Substitutions in a minibinder against a plant ENTH domain

Target, the ENTH domain of the putative clathrin assembly protein At1g03050 from Arabidopsis thaliana: GRSASLSELDVAIVKATRHEEFPAEEKYIREILSLTSYSRSYINACVSTLSRRLNKTKCWTVALKTLILIQRLLGEGDQAYEQEIFFATRRGTRLLNMSDFRDVSRSNSWDYSAFVRTYALYLDERLDFRMQARHGK

Starting binder, 71 residues: MSEEERKEKIKWAIKIMKKAAKIIKNDSNFTEKDKEEFLEAFLAFVRIKKKMDLTEEDKEILRKKFEELLK

The two are predicted to dock like this:
Amino acid sequence: GRSASLSELDVAIVKATRHEEFPAEEKYIREILSLTSYSRSYINACVSTLSRRLNKTKCWTVALKTLILIQRLLGEGDQAYEQEIFFATRRGTRLLNMSDFRDVSRSNSWDYSAFVRTYALYLDERLDFRMQARHGK
Amino acid sequence: MSEEERKEKIKWAIKIMKKAAKIIKNDSNFTEKDKEEFLEAFLAFVRIKKKMDLTEEDKEILRKKFEELLK
């Protein structure tokens, strides 16, 4: 049912954003896109899970993979993703606002943390620009 | 900034790029547009982190390396 499908969505997001240094398996990306094409509430659930993932992680690879997933959803997903991600970033959930992100597990993880913070800012600035262009500025 | 310092910063950037690029290497759904966006974000990161204005030559070095890493 609906509860089982939301559980499947959460699992796919976790599997697509595991700490290993290789890209997400295509089947998880396809599953996320398929499940969230069903309704706006699935998109809301996806964005909520992505926000929790980014807020809880201390691992730069998990963070970067989650940002890459967000980029793919914005490019390939339902048009509602733009609005949901835009608002989640500016509300208390903070989504793409990763100014506090720090991975301190190893000496050079600081540099990767800085890349994560810049990548998130880049995505938000691109999204803001797209939102303004669609609404006539 | 001396030329030697500039070369060291580019070498550092390539080191970071090599590790970060593993996340997207062989990803069949990572489009050419997605790759361009990743690279642009990476170039911004280098500029900000190293307080370094990237010349067109610097950008070309980094772009060529990025393309090499993803083949």
């Amino acid at each position: 049912g609906r509860s089982a499908s939301l559980s499947e969505l959460d699992v796919a997001i976790v599997k697509a954003t595991r700490h290993e240094e290789f890209p997400a398996e295509e089947k998880y990306i396809r599953e996320i896109l398929s499940l969230t094409s069903y309704s706006r509430s699935y998109i809301n659930a996806c964005v909520s899970t992505l926000s929790r993932r980014l807020n809880k992680t201390k691992c730069w690879t998990v963070a970067l993979k989650t940002l890459i997933l967000i980029q793919r959803l914005l490019g390939e997903g339902d048009q509602a993703y733009e609005q949901e991600i835009f608002f989640a970033t500016r509300r208390g959930t903070r989504l793409l606002n990763m100014s506090d992100f720090r991975d301190v597990s190893r000496s050079n993880s600081w540099d990767y943390s800085a890349f994560v913070r810049t990548y998130a800012l880049y995505l938000d600035e691109r999204l803001d620009f797209r939102m303004q262009a669609r609404h006539g500025k | 900034m001396s030329e030697e310092e500039r070369k060291e910063k580019i070498k550092w950037a390539i080191k970071i790029m090599k590790k970060a690029a593993k996340i997207i290497k062989n990803d069949s759904n990572f489009t050419e547009k997605d790759k361009e966006e990743f690279l642009e974000a990476f170039l911004a990161f280098v500029r900000i982190k190293k307080k370094m204005d990237l010349t067109e030559e610097d950008k070309e070095i980094l772009r060529k390396k990025f393309e090499e890493l993803l083949k």

The target site is mostly helical. Its nonpolar and aromatic residues W60, L64, I68, Y112, F115, Y119 and Y122 are accompanied by polar E21, E26, Q71, R72, D111 and R126. The binder meets them with helices 1 and 2 and the connecting loop. All structures and binding outcomes here are computed, not measured.

Each round modifies the incumbent, the best design so far.

Round 1. What do D34S, A41Y and F45I, all in helix 2, do to the starting design?

Prediction: Modelled affinity falls sharply, and the start remains the incumbent. Originally, binder D34 hydrogen-bonds to target Q71, A41 lies against target Y119 and Y122, and F45 covers target A114, F115 and T118. The variant cannot be placed reliably, so crowding by tyrosine and loss of the phenylalanine ring are only possible causes.

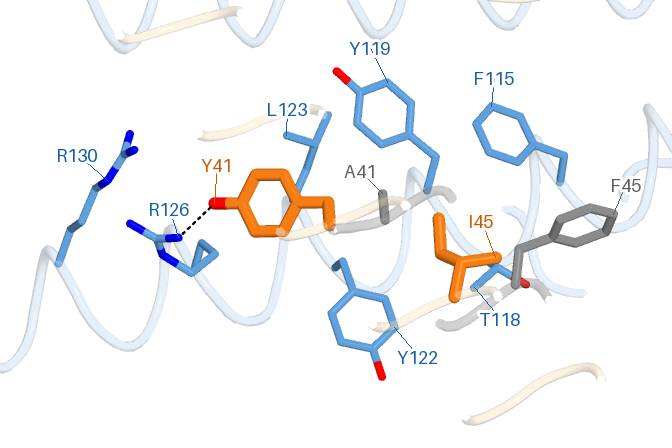
F45I and A41Y near target F115, T118, Y119 and Y122, with old side chains gray, new ones orange and target residues blue. Each close-up shows one of several predicted models, with close polar atoms joined by dashes; some don't hold up in repeat predictions, and the text doesn't count them.

Round 2. How does the start respond to A20L in helix 1 with E37D and K49Y in helix 2?

Prediction: Expected affinity rises slightly, and all three substitutions carry forward. Binder L20 keeps alanine's contact with target F115 and reaches W60, plausibly burying more nonpolar surface. The shorter D37 still touches target Y122 and pairs with R126. Binder Y49 trades a salt bridge to target D111 for a hydrogen bond and packing against D111 and A114. Their individual effects cannot be separated.

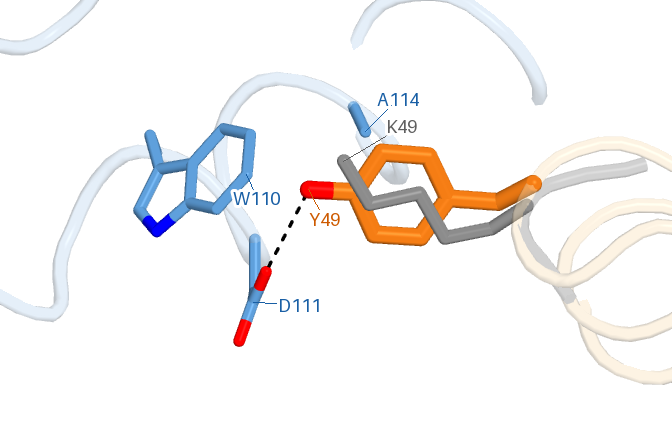
K49Y beside target W110, D111 and A114.

Round 3. What follows from K19V in helix 1 with D27W and F30Y in the loop?

Prediction: This is a far poorer predicted binder, and it is dropped. In the incumbent, K19 pairs with target E21 and lies along W60 and Y112, while D27 and F30 touch target P23 and I68 respectively. Valine lacks lysine's charge and reach, and the bulkier loop may fit badly, but there is no dependable pose in which to check either idea.

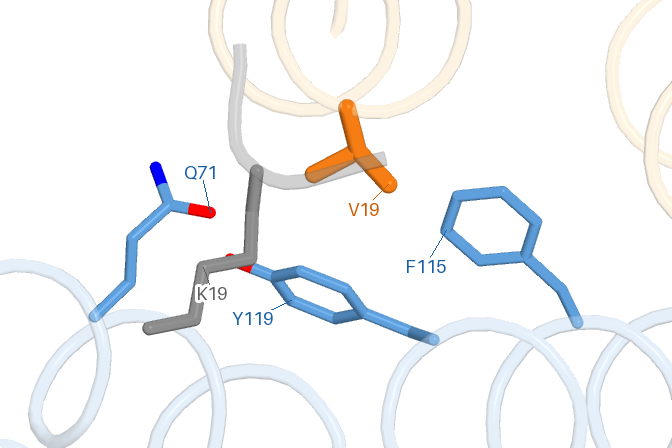
K19V with target Q71, F115 and Y119, the old binder superimposed on the new pose.

Round 4. Where do A41L and Y49K leave the design?

Prediction: Computed affinity is about level, so the incumbent stays. Binder L41 adds target F115 to alanine's contacts with Y119 and Y122, but K49 only grazes the patch tyrosine occupied. Polar links to target Q71 and R126 also disappear, so gains and losses may cancel.

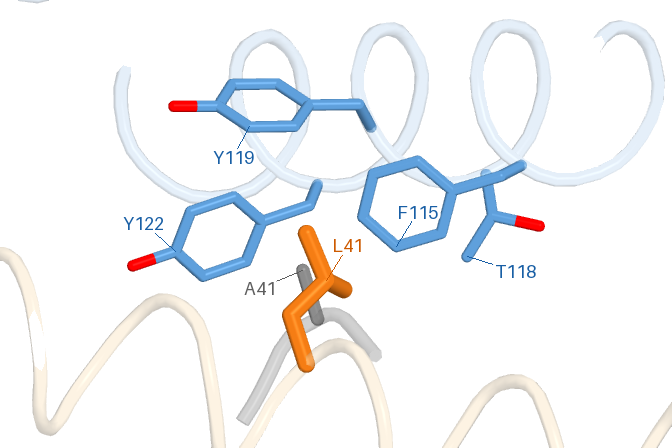
A41L among target F115, T118, Y119 and Y122.

Round 5. What is the effect of E3K in helix 1 with A44F and Y49K in helix 2?

Prediction: Modelled affinity falls, and none is kept. Binder position 3 has no lasting target contact either way. F44 rests on target T118, which alanine scarcely reached, and K49 regains the salt bridge to target D111. These contacts do not explain the decline.

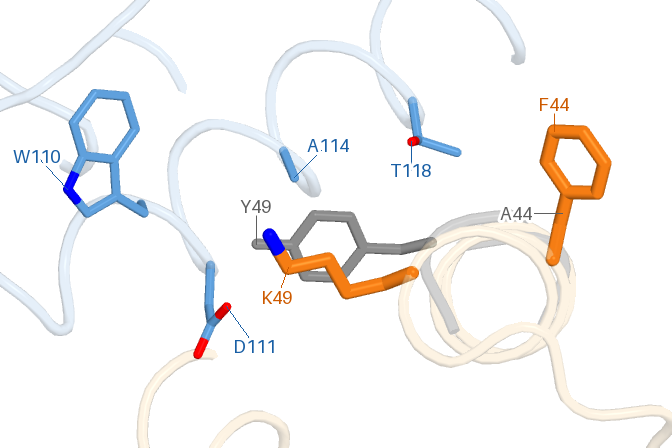
Y49K and A44F with target W110, D111, A114 and T118.

Round 6. How do L20W, D34L and A41L fare together?

Prediction: They give a much poorer predicted binder, and the incumbent stands. Binder W20 keeps target F115 but exchanges W60 for L64. L34 cannot make aspartate's hydrogen bond to target Q71. Binder L41 spreads onto target F115 and T118, while binder F38 loses its contact with F115. The enlarged side chains may compete for room around that ring.

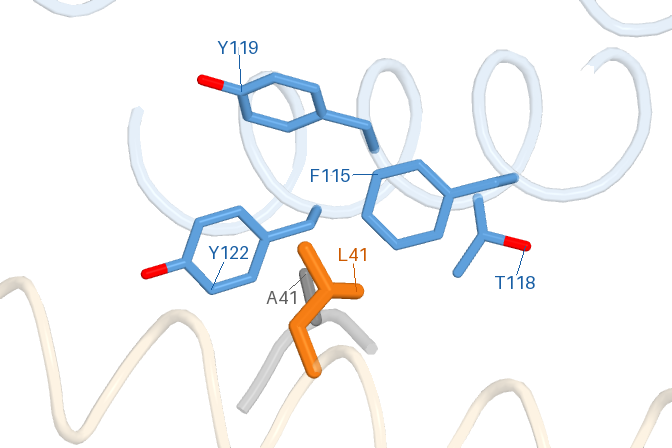
A41L facing target F115, T118, Y119 and Y122.

Round 7. What happens with N29Y in the loop and Y49M in helix 2?

Prediction: Expected affinity hardly moves, and neither is retained. Binder Y29 gives up asparagine's hydrogen bond to target E26 and contact with R72, lying instead across target E26, I29, R30 and L33. M49 keeps target A114 but loses D111. Broader packing may offset the missing hydrogen bonds.

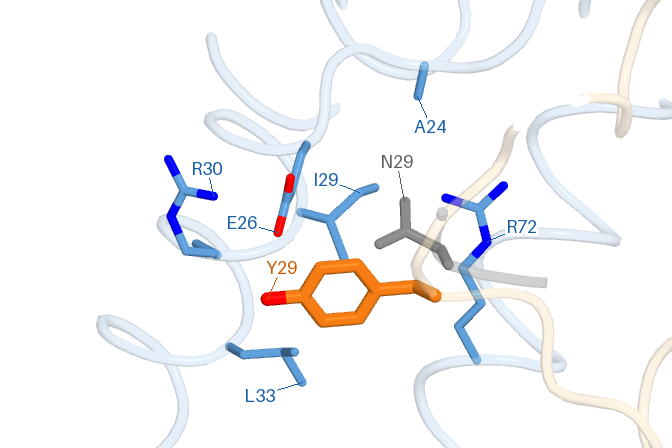
N29Y near target E26, I29, R30, L33 and R72.

Round 8. How does a design with N29T, K33Y and A41L compare?

Prediction: It is a comparable predicted binder, leaving the incumbent in place. Binder T29 still touches target E26 and R72, without the hydrogen bond to E26. Y33, in helix 2, removes a positive charge near target R126 but finds no stable partner. L41 again adds target F115 and T118. Any benefit may be balanced by lost hydrogen bonds, including that from binder D34 to target Q71.

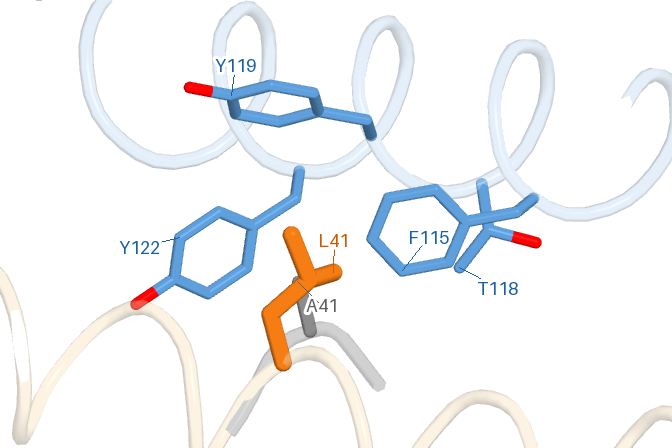
A41L alongside target F115, T118, Y119 and Y122.

Round 9. What comes of pairing I23L in helix 1 with Y49K?

Prediction: Computed affinity is essentially unchanged, and the pair is set aside. Binder L23, branching farther from the backbone than isoleucine, keeps target E21, L64 and K65 and adds F22 and W60. K49 replaces tyrosine's packing and hydrogen bond with a salt bridge to target D111. The two could be individually neutral or could offset each other.

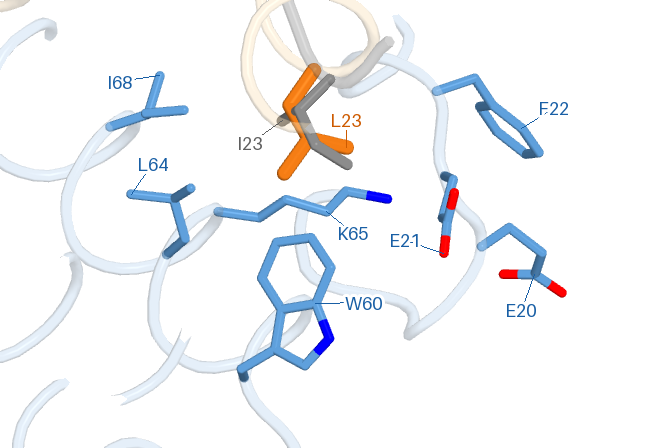
I23L among target E21, F22, W60, L64 and K65.

Round 10. What if I23L comes with A44I?

Prediction: Modelled affinity rises, and both join the incumbent. Binder L23 again adds target F22 and W60. I44 settles against target T118 and Y122, where alanine offered little. Isoleucine may suit this spot better than phenylalanine, which packed only against T118 in round 5, although neither is tested alone.

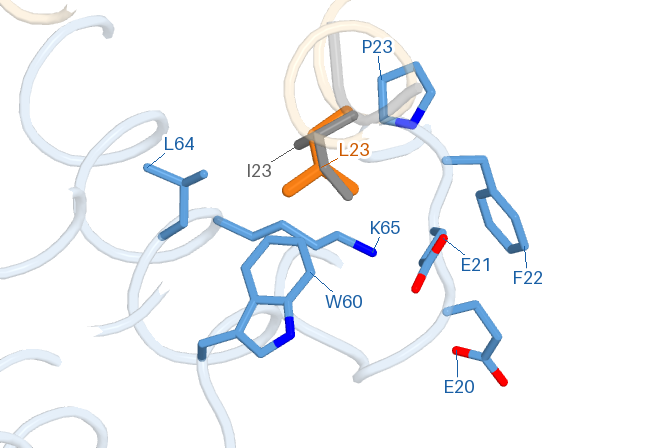
I23L with target E21, F22, P23, W60, L64 and K65.

Round 11. What results from L23I, D37E and Y49K, each restoring a starting residue?

Prediction: Expected affinity holds roughly steady, so the incumbent keeps L23, D37 and Y49. Binder I23 loses target F22 and W60 but gains T61. E37 preserves the salt bridge to target R126 and shifts its hydrogen bond from Y122 to Q71, while K49 pairs with target D111. These positions appear to allow alternative sets of contacts.

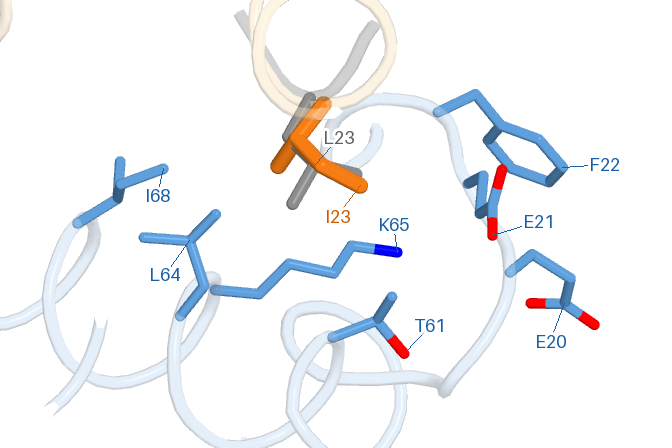
L23I near target E21, F22, T61, L64 and K65.

Round 12. How do I16T in helix 1, N29G and D34N affect the design?

Prediction: The result is a slightly better predicted binder and becomes the incumbent. Binder T16 keeps target Y112 but releases D111. G29 sheds asparagine's side-chain contacts and retains the backbone hydrogen bond to target R72. N34 still touches target Q71, whose hydrogen bond now comes from binder D37. Contacts mostly shrink and do not explain the gain; glycine might ease the turn of the loop.

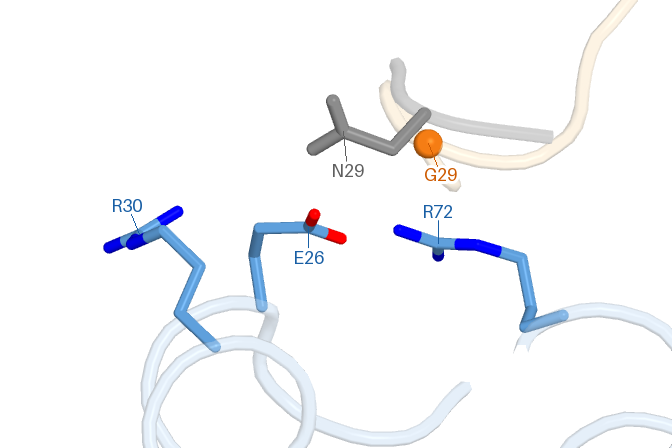
N29G beside target E26, R30 and R72.

Round 13. What do K11E in helix 1 and N34A change?

Prediction: Computed affinity stays about the same, and neither is adopted. Binder position 11 has no persistent target contact with either charge. A34 touches target Q71 as asparagine did, suggesting that the amide is dispensable.

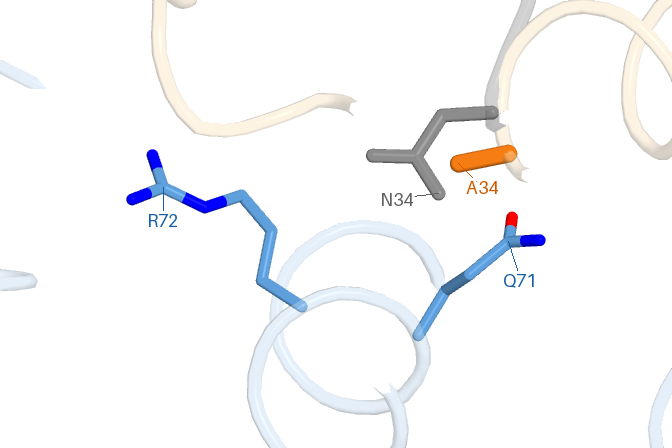
N34A next to target Q71 and R72.

Round 14. What is the outcome of W12R in helix 1 with G29N and F45I?

Prediction: Modelled affinity falls steeply, and the variant is discarded. Binder W12 lay against target D111 and hydrogen-bonded to it, whereas R12 makes no lasting contact despite its complementary charge. N29 recovers a hydrogen bond to target E26. I45 touches the same target residues as phenylalanine, with less surface to offer. Losing either aromatic side chain could be responsible.

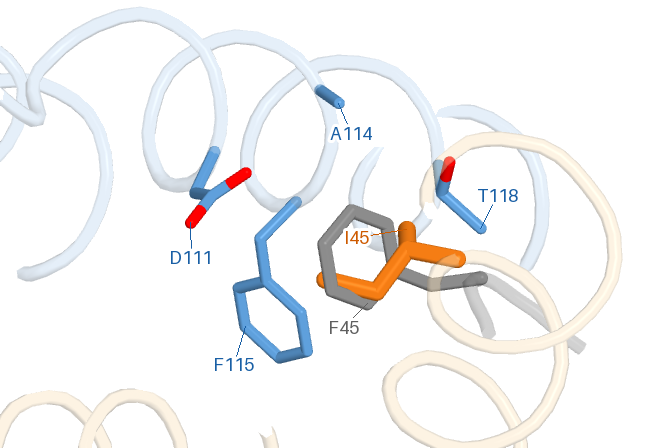
F45I with target D111, A114, F115 and T118.

The best design is that of round 12, carrying I16T, A20L, I23L, N29G, D34N, E37D, A44I and K49Y. It is a far better predicted binder than the start, with a confidently modelled interface.

Final binder: MSEEERKEKIKWAIKTMKKLAKLIKNDSGFTEKNKEDFLEAFLIFVRIYKKMDLTEEDKEILRKKFEELLK

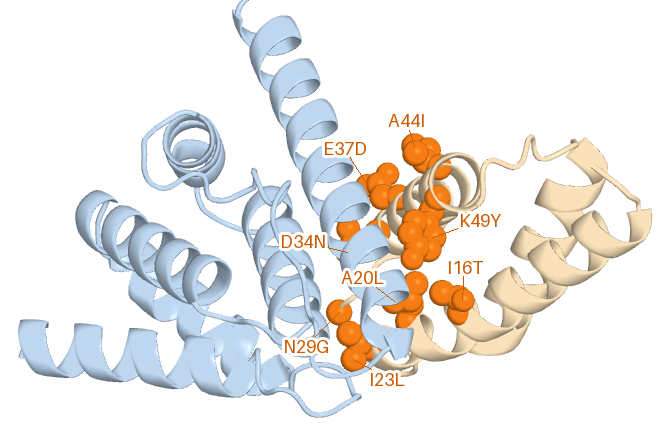
The whole final complex, with the target pale blue, the binder pale orange and side chains that differ from the start as orange spheres.

For this target, the predictions favor a nonpolar face with carefully sized side chains. On binder helix 1, L20 reaches target W60, Y112 and F115, and leucine or isoleucine at 23 covers target L64 and K65. On helix 2, binder F38, F42 and F45 surround target F115, while I44 meets target T118 and Y122. Alanine suffices at binder position 41, where no design with a larger residue improves.

Around that face, the favored design keeps binder W12 and Y49 on target D111, binder K19 and K22 paired with target E21, and an acidic residue at 37 beside target Y122. Binder position 49 also appears to accept lysine or methionine, and position 29 tolerates varied side chains.

The predictions argue against the combinations that remove binder W12, K19 or F45, or that put large aromatics at 20, 27, 41 or 44. Each of those substitutions comes with others, so each is a suspect rather than an established cause.